Designing a nanobody against a Rieske protein

How does a binder hold a surface where greasy side chains sit among charged ones? This site on the Rieske (2Fe-2S) protein from Candidatus Hydrogenedentes mixes isoleucines and leucines with arginines and an aspartate, along short strands and loops. Covering the hydrocarbon is generally favorable, but polar groups that lose their water need new partners.

The target sequence, possibly one domain of the protein, is: MDFIRIAKTSEFEGVSMRSYRILGRHVGVFREPDGRFRAMEVGCRHQNADLTQARLRGDVATCPRHGWQYNMATGECLKGDGQRLRPYHCRVEGENILISALPVRSGETPETGPAKTPAE

The starting nanobody is: QVQLQESGGGLVQAGGSLRLSCAASGTTFSIFAMGWYRQAPGKERELVAGIIGGTYIDYADSVKSRFTISRDNAKNTVYLQMNSLKPEDTAVYYCAAQAYSDPGIQYWGQGTQVTVSS

A model of the two together, with the target as the first chain:
Amino acid sequence: MDFIRIAKTSEFEGVSMRSYRILGRHVGVFREPDGRFRAMEVGCRHQNADLTQARLRGDVATCPRHGWQYNMATGECLKGDGQRLRPYHCRVEGENILISALPVRSGETPETGPAKTPAE
Amino acid sequence: QVQLQESGGGLVQAGGSLRLSCAASGTTFSIFAMGWYRQAPGKERELVAGIIGGTYIDYADSVKSRFTISRDNAKNTVYLQMNSLKPEDTAVYYCAAQAYSDPGIQYWGQGTQVTVSS
Repeated sequence: MDFIRIAKTSEFEGVSMRSYRILGRHVGVFREPDGRFRAMEVGCRHQNADLTQARLRGDVATCPRHGWQYNMATGECLKGDGQRLRPYHCRVEGENILISALPVRSGETPETGPAKTPAE
Repeated sequence: QVQLQESGGGLVQAGGSLRLSCAASGTTFSIFAMGWYRQAPGKERELVAGIIGGTYIDYADSVKSRFTISRDNAKNTVYLQMNSLKPEDTAVYYCAAQAYSDPGIQYWGQGTQVTVSS
């Protein structure tokens, strides 16, 4: 499985969520409270609006275009076509955040990047 | 570094066909995705077609079944075959590439004009 270097961990100093492009796809990288990294689609399935720019109430993003709603922690579609945002495999190697080139296959468990201890 | 050079644009009548080429040079072994974007006057640049990881192909809905993306790995060249062209396909078409060497960097060509007359 091919992995791509999508970001550096330093980009998340003070920020827990960022979106990136893989051609026409919006892919979100999230730093969890425990320091782990995960990746997930963040393009609204209706018109591919970047959900990281949407209004958040708790974990719920509401797409500004037609009001589709997703849980950004789990990818669950709460209002829309019922199709979830798919996760990507996510690894951390040194200061590099890597994700799989394709979304995680149905039935597969996504990898998440390990928690990082702050430098002492 | 990666350099991209587009070719094959031009003027064509509606219903006609055109083939765009994008040759990549430089550190091409690091490229994991290549594709075509287009931008019409006053509109956002949009993805038309892309190849990710060598085998996954993605098309914009508006061009599905009419456009075909393909890749010649030996030449590091990506092609866009455009059939059944419509005036709304008129745009500047840009080749794009994404590489492993720098996070978040996309490489762009200079663009090639495609004009479809009615």

Nothing here is measured at the bench: every structure and every outcome comes from computation. Residues are numbered sequentially along each chain, not by an antibody scheme. All replacements are in the binder, and each design is built on and compared with the best so far, the incumbent.

At the start, the binder's A33, Y37, L47 and I52 gather around the target's L23. The binder's F32 and Y100 cover target I4, and its D58 forms a salt bridge with target R25.

The first design combines Q98N and Q106E in CDR3, and is predicted to improve binding. N98 keeps the glutamine's hydrogen bonds to the backbone of target R21 and L23. Where Q106 only grazed the target, E106 forms a salt bridge with R21 and hydrogen bonds to the L23 and G24 backbone. CDR2 also gains backbone bonds to target D2. The acid is the likelier contributor, though the two are not tested apart. Both carry forward.

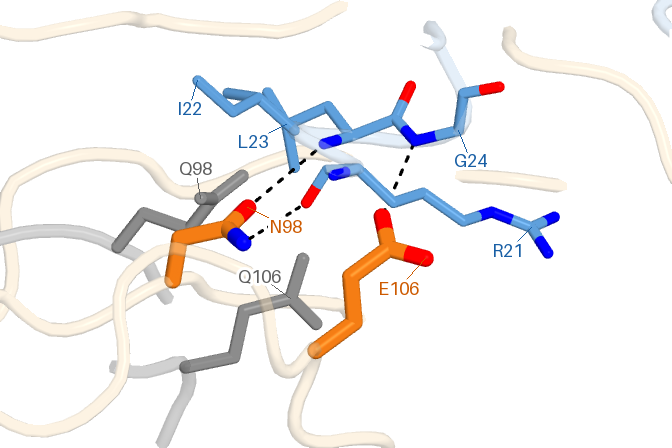
Q98N and Q106E beside target R21, I22, L23 and G24, with old side chains gray, new ones orange and target residues blue. The close-ups each come from a single predicted structure, whose polar contacts are dashed; the text goes by what most predictions agree on, which may be fewer bonds.

With G54R in CDR2, predicted affinity falls. Position 54 bonds to target D2 through its backbone either way, and the arginine forms no salt bridge. Its neighbors shift, with I52 and T55 leaving the target's A101, which may account for the loss. The glycine stays.

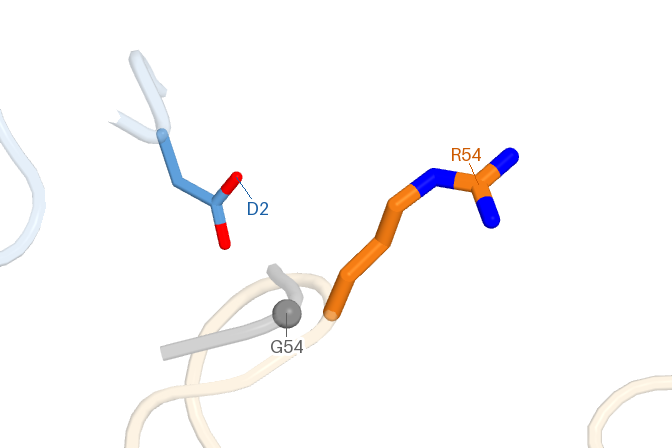
G54R beside target D2.

N98A is predicted to impair binding severely. The model can no longer place the binder reliably, so there are no new contacts to read. Alanine lacks the amide that bonded to the backbone of target R21 and L23. Since glutamine and asparagine both make those bonds, the amide looks like an anchor.

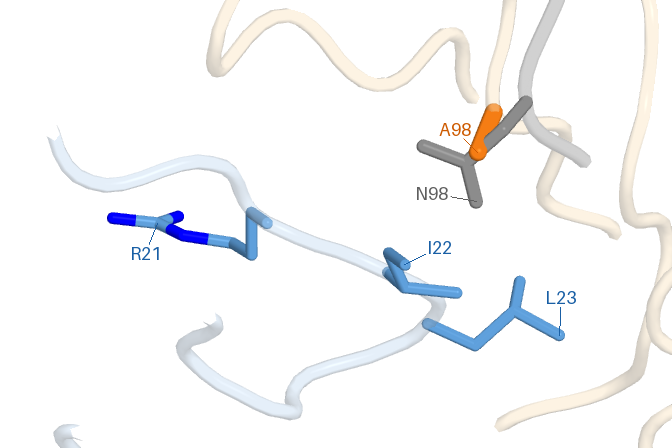
N98A beside target R21, I22 and L23.

Making G54R, A96M and E106Y together lowers predicted affinity. R54 now rests against target D2, and M96 makes fuller contact with target L23 than alanine did. Y106 lies along target R21 and bonds to its backbone, but gives up the salt bridge and the bonds to L23 and G24. That trade is a plausible cause, although the blame cannot be divided.

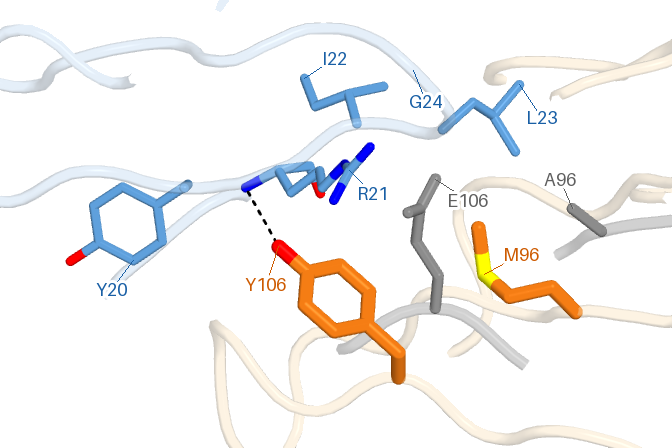
E106Y and A96M near target R21, L23 and G24.

Next comes Y56S in CDR2, and predicted affinity rises. In the incumbent, the tyrosine only brushes the target's L102. Serine sits against that leucine and hydrogen bonds to target D2 through both backbone and side chain. A small hydroxyl donor seems to serve the carboxylate better than a large ring does. S56 is kept.

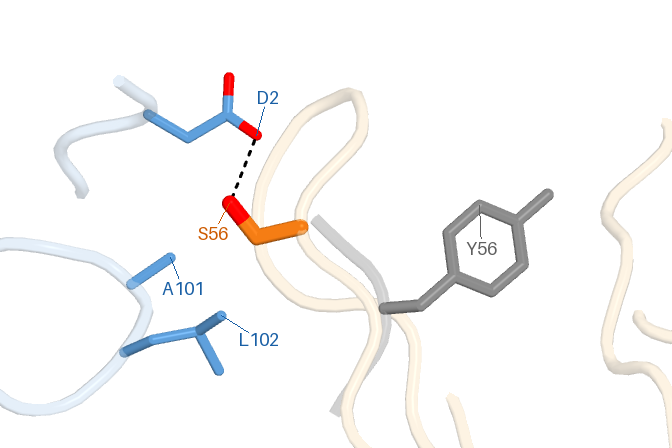
Y56S among target D2, A101 and L102.

The CDR3 pair D102P and I105V is predicted to improve binding. Neither position holds a steady contact with the target, before or after. Nearby, the binder's Y100 gains a hydrogen bond to the backbone of target R5, while its P103 leaves target I6. Proline may help set the loop's shape, but the contacts do not settle the cause. Both join the incumbent.

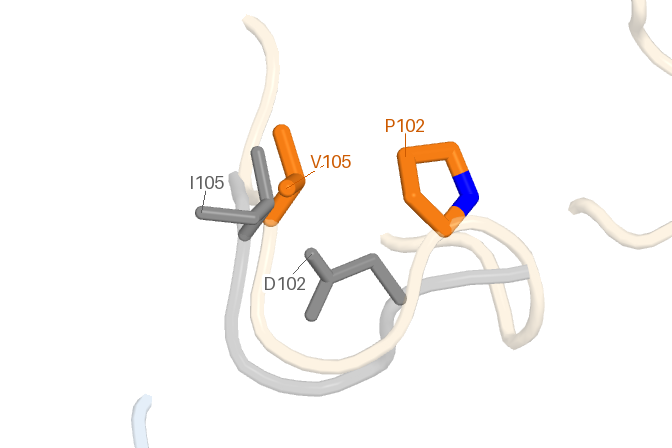
D102P and I105V, with the old binder laid onto the new pose and no target residue close enough to draw.

Two tryptophans in CDR2, S56W and I57W, send predicted affinity sharply down. W56 lies against the target's A101 and L102 but loses the serine's bonds to D2. W57 finds no lasting contact, where isoleucine had a faint one with L102. Added hydrophobic surface apparently fails to repay the lost polar bonds, though either ring could be responsible.

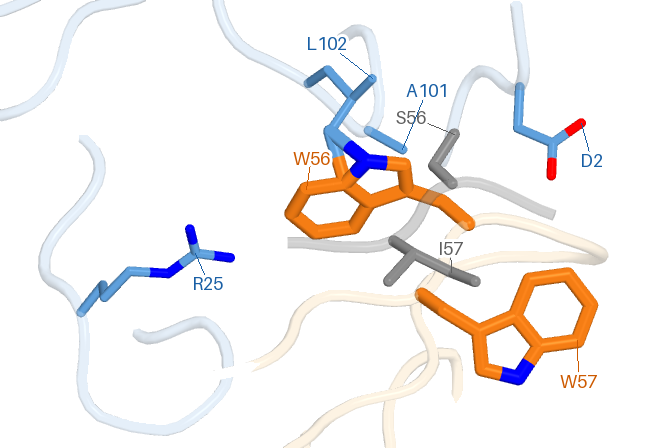
S56W and I57W near target D2, R25, A101 and L102.

G53V, also in CDR2, is predicted to weaken binding greatly. Valine presses against target D2 and I4, which glycine scarcely reached, while the binder's F32 and I52 both lose I4. The new side chain seems to wedge in and displace better partners. The loop may also need glycine's backbone freedom.

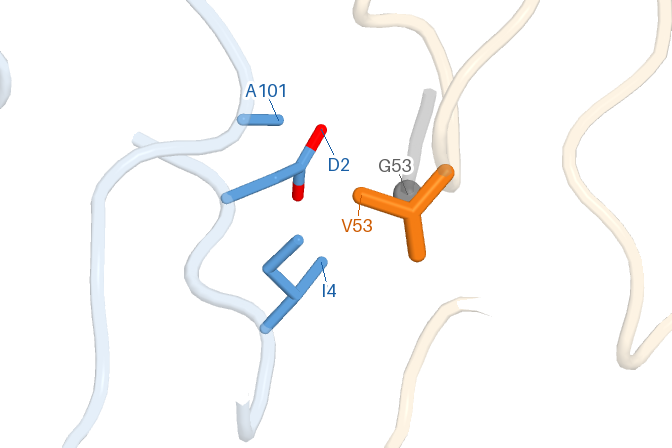
G53V beside target D2, I4 and A101.

Predicted affinity falls with A96Y at the base of CDR3. Tyrosine covers target L23, which alanine hardly met, and bonds to the G24 backbone. But binder Y37 loses its contact with G24, and N98 its contact with target I22. The ring probably crowds an already fitted patch.

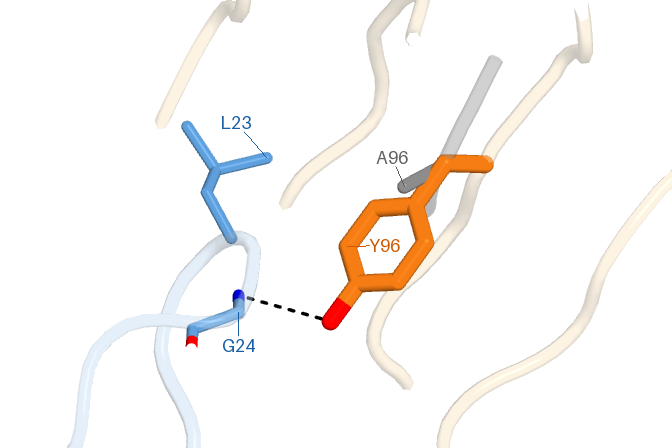
A96Y beside target L23 and G24.

Combining I52F and A97F is predicted to impair binding. I52 nestles among the target's I4, I22, L23 and A101, whereas phenylalanine lets go of I4 and extends toward R25 and L102. F97 remains as marginal to L23 as alanine was. Isoleucine may fit this hollow better, but the change at 97 could also matter.

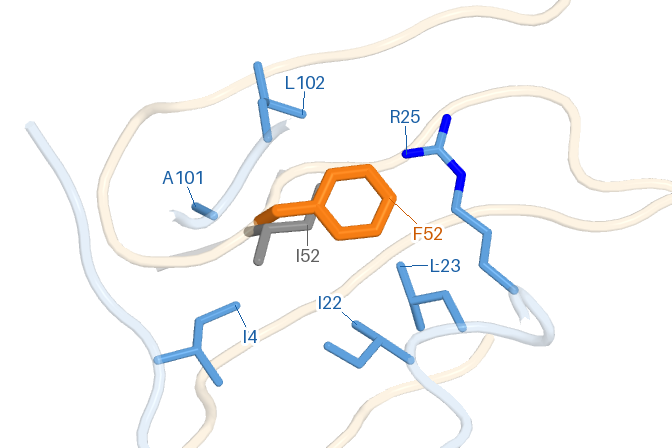
I52F among target I4, I22, L23, R25, A101 and L102.

E106M on its own reduces predicted affinity. Methionine lies against target R21 and L23, yet makes neither the salt bridge nor the backbone hydrogen bonds. Taken with the earlier tyrosine, this suggests that the position needs the carboxylate's polar interactions, and that filling the space is not enough.

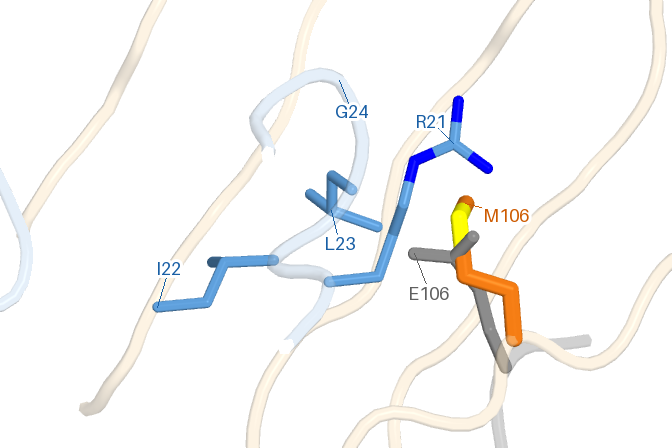
E106M beside target R21, I22, L23 and G24.

A design with F29S, G54R and G104N raises predicted affinity. Position 29 in CDR1 has no steady target contact in either form, and R54 keeps the backbone bond to target D2. N104 adds a hydrogen bond to the backbone of target I6, where glycine had no stable contact, although Y100 loses its bond to R5. Because G54R alone was unfavorable earlier, its companions or the changed background may explain the gain. All three carry forward.

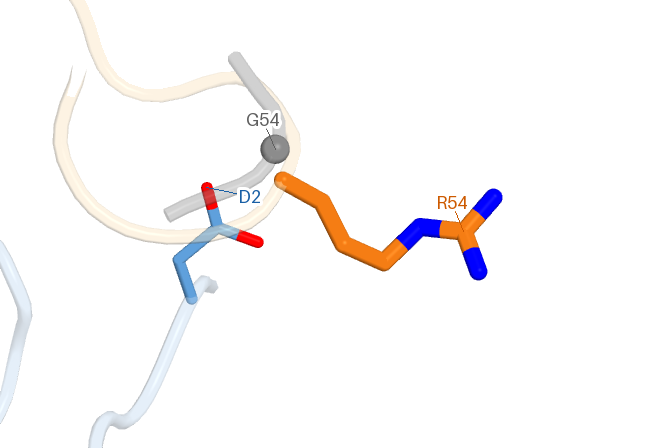
G54R beside target D2.

Introducing arginines through G35R, T55R and Y100R is predicted to impair binding badly, and the model yields no dependable complex. Previously, G35 just reached target L23, T55 hydrogen bonded to D2, and Y100 lay against R5 and I6. Crowding near L23, lost bonds at D2 and repulsion from R5 are all possible, and cannot be told apart.

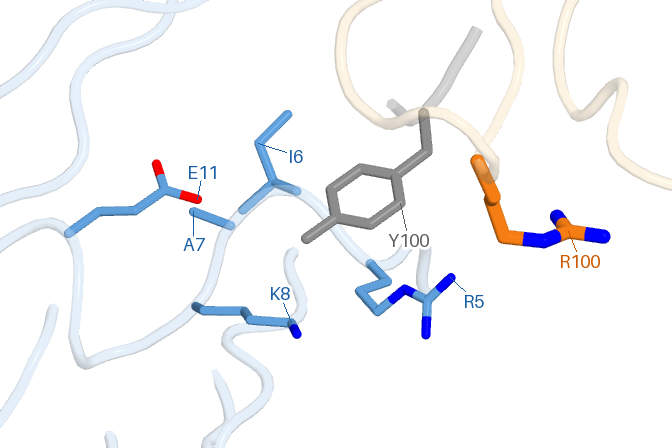
Y100R near target R5, I6, A7, K8 and E11.

I52R with D58H brings predicted affinity down. R52 retains target I22 and A101 but loses I4 and L23. H58 gives up both the aspartate's salt bridge with target R25 and its contact with L102. Putting charge in a greasy hollow and removing an ion pair could each be costly.

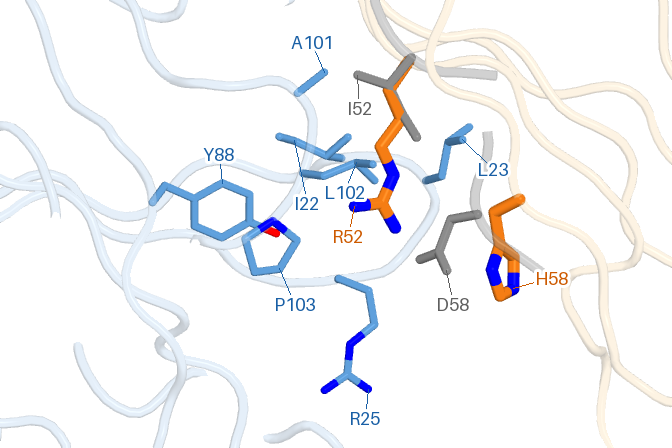
I52R and D58H near target I22, L23, R25, A101 and L102.

The milder pair I52V and T55I is also predicted to impair binding. The shorter valine no longer reaches target L23. I55 keeps the backbone bond to target D2, but has no hydroxyl to make the threonine's side-chain bond. Either small loss might explain the result, and binder E106 also loosens its hold on target R21 and L23.

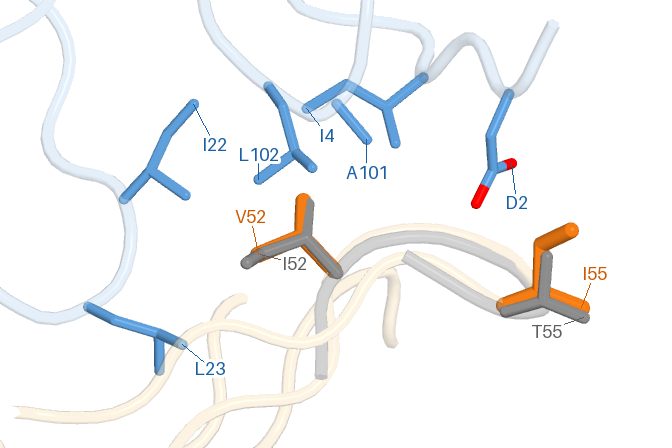
I52V and T55I near target D2, I4, I22, L23 and A101.

For G53D with T55I, predicted affinity falls steeply. D53 touches target I4 and puts a negative charge close to target D2. I55 still touches D2, but its hydrogen bonds are gone, as is the backbone bond from binder R54. Repulsion is a likely contributor, though the valine result suggests that simply adding a side chain at 53 may be costly.

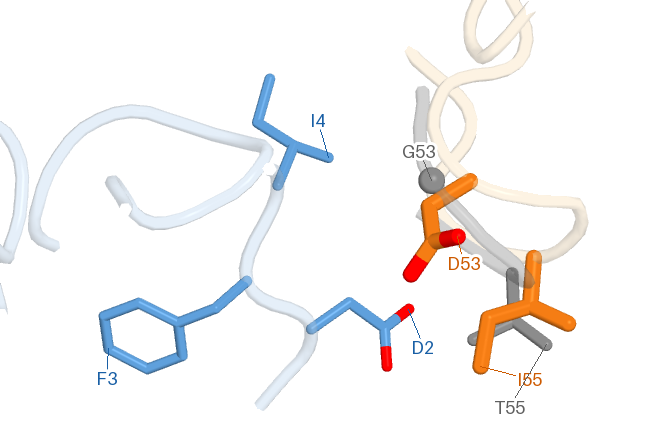
G53D and T55I beside target D2, F3 and I4.

S101G in CDR3 is predicted to improve binding. The serine had no steady target contact, and glycine only skims target R5. Its neighbors gain more: the binder's Y100 and N104 both hydrogen bond to the R5 backbone. Glycine plausibly lets the loop settle against that strand, and it is kept.

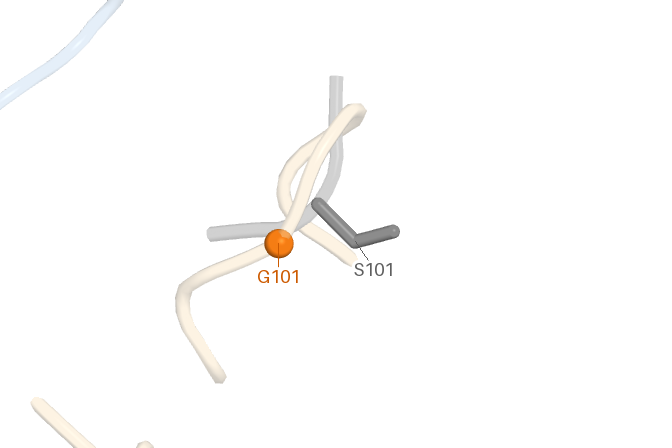
S101G, with no target residue close enough to draw.

This last design is the best overall, with a confidently modelled interface and predicted binding far better than the start. It carries F29S, G54R, Y56S, Q98N, S101G, D102P, G104N, I105V and Q106E.

Its sequence is: QVQLQESGGGLVQAGGSLRLSCAASGTTSSIFAMGWYRQAPGKERELVAGIIGRTSIDYADSVKSRFTISRDNAKNTVYLQMNSLKPEDTAVYYCAANAYGPPNVEYWGQGTQVTVSS

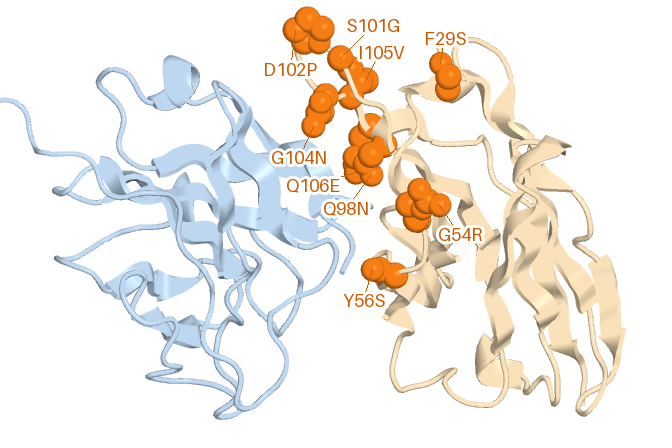
The whole final complex, with the target pale blue, the binder pale orange and side chains that differ from the start as orange spheres.

For this target, the predictions favor a snug hydrophobic center surrounded by well-matched polar groups. The target's I4, I22 and L23 are covered by the binder's F32, A33, Y37, I52 and Y100, and every design that replaces isoleucine at 52 fares worse. An amide at binder position 98 engages the backbone of target R21 and L23. Acids at binder positions 106 and 58 pair with target R21 and R25, with the evidence clearest for 106. Target D2 is best served by the CDR2 backbone and small hydroxyl side chains at 55 and 56, while glycine at binder position 101 appears to help Y100 and N104 meet the backbone of target R5.

The predictions argue against replacing glycine at binder position 53, adding bulk at 56 or 96, placing an acid beside target D2, and trading hydrogen bonds or salt bridges for hydrophobic contact alone.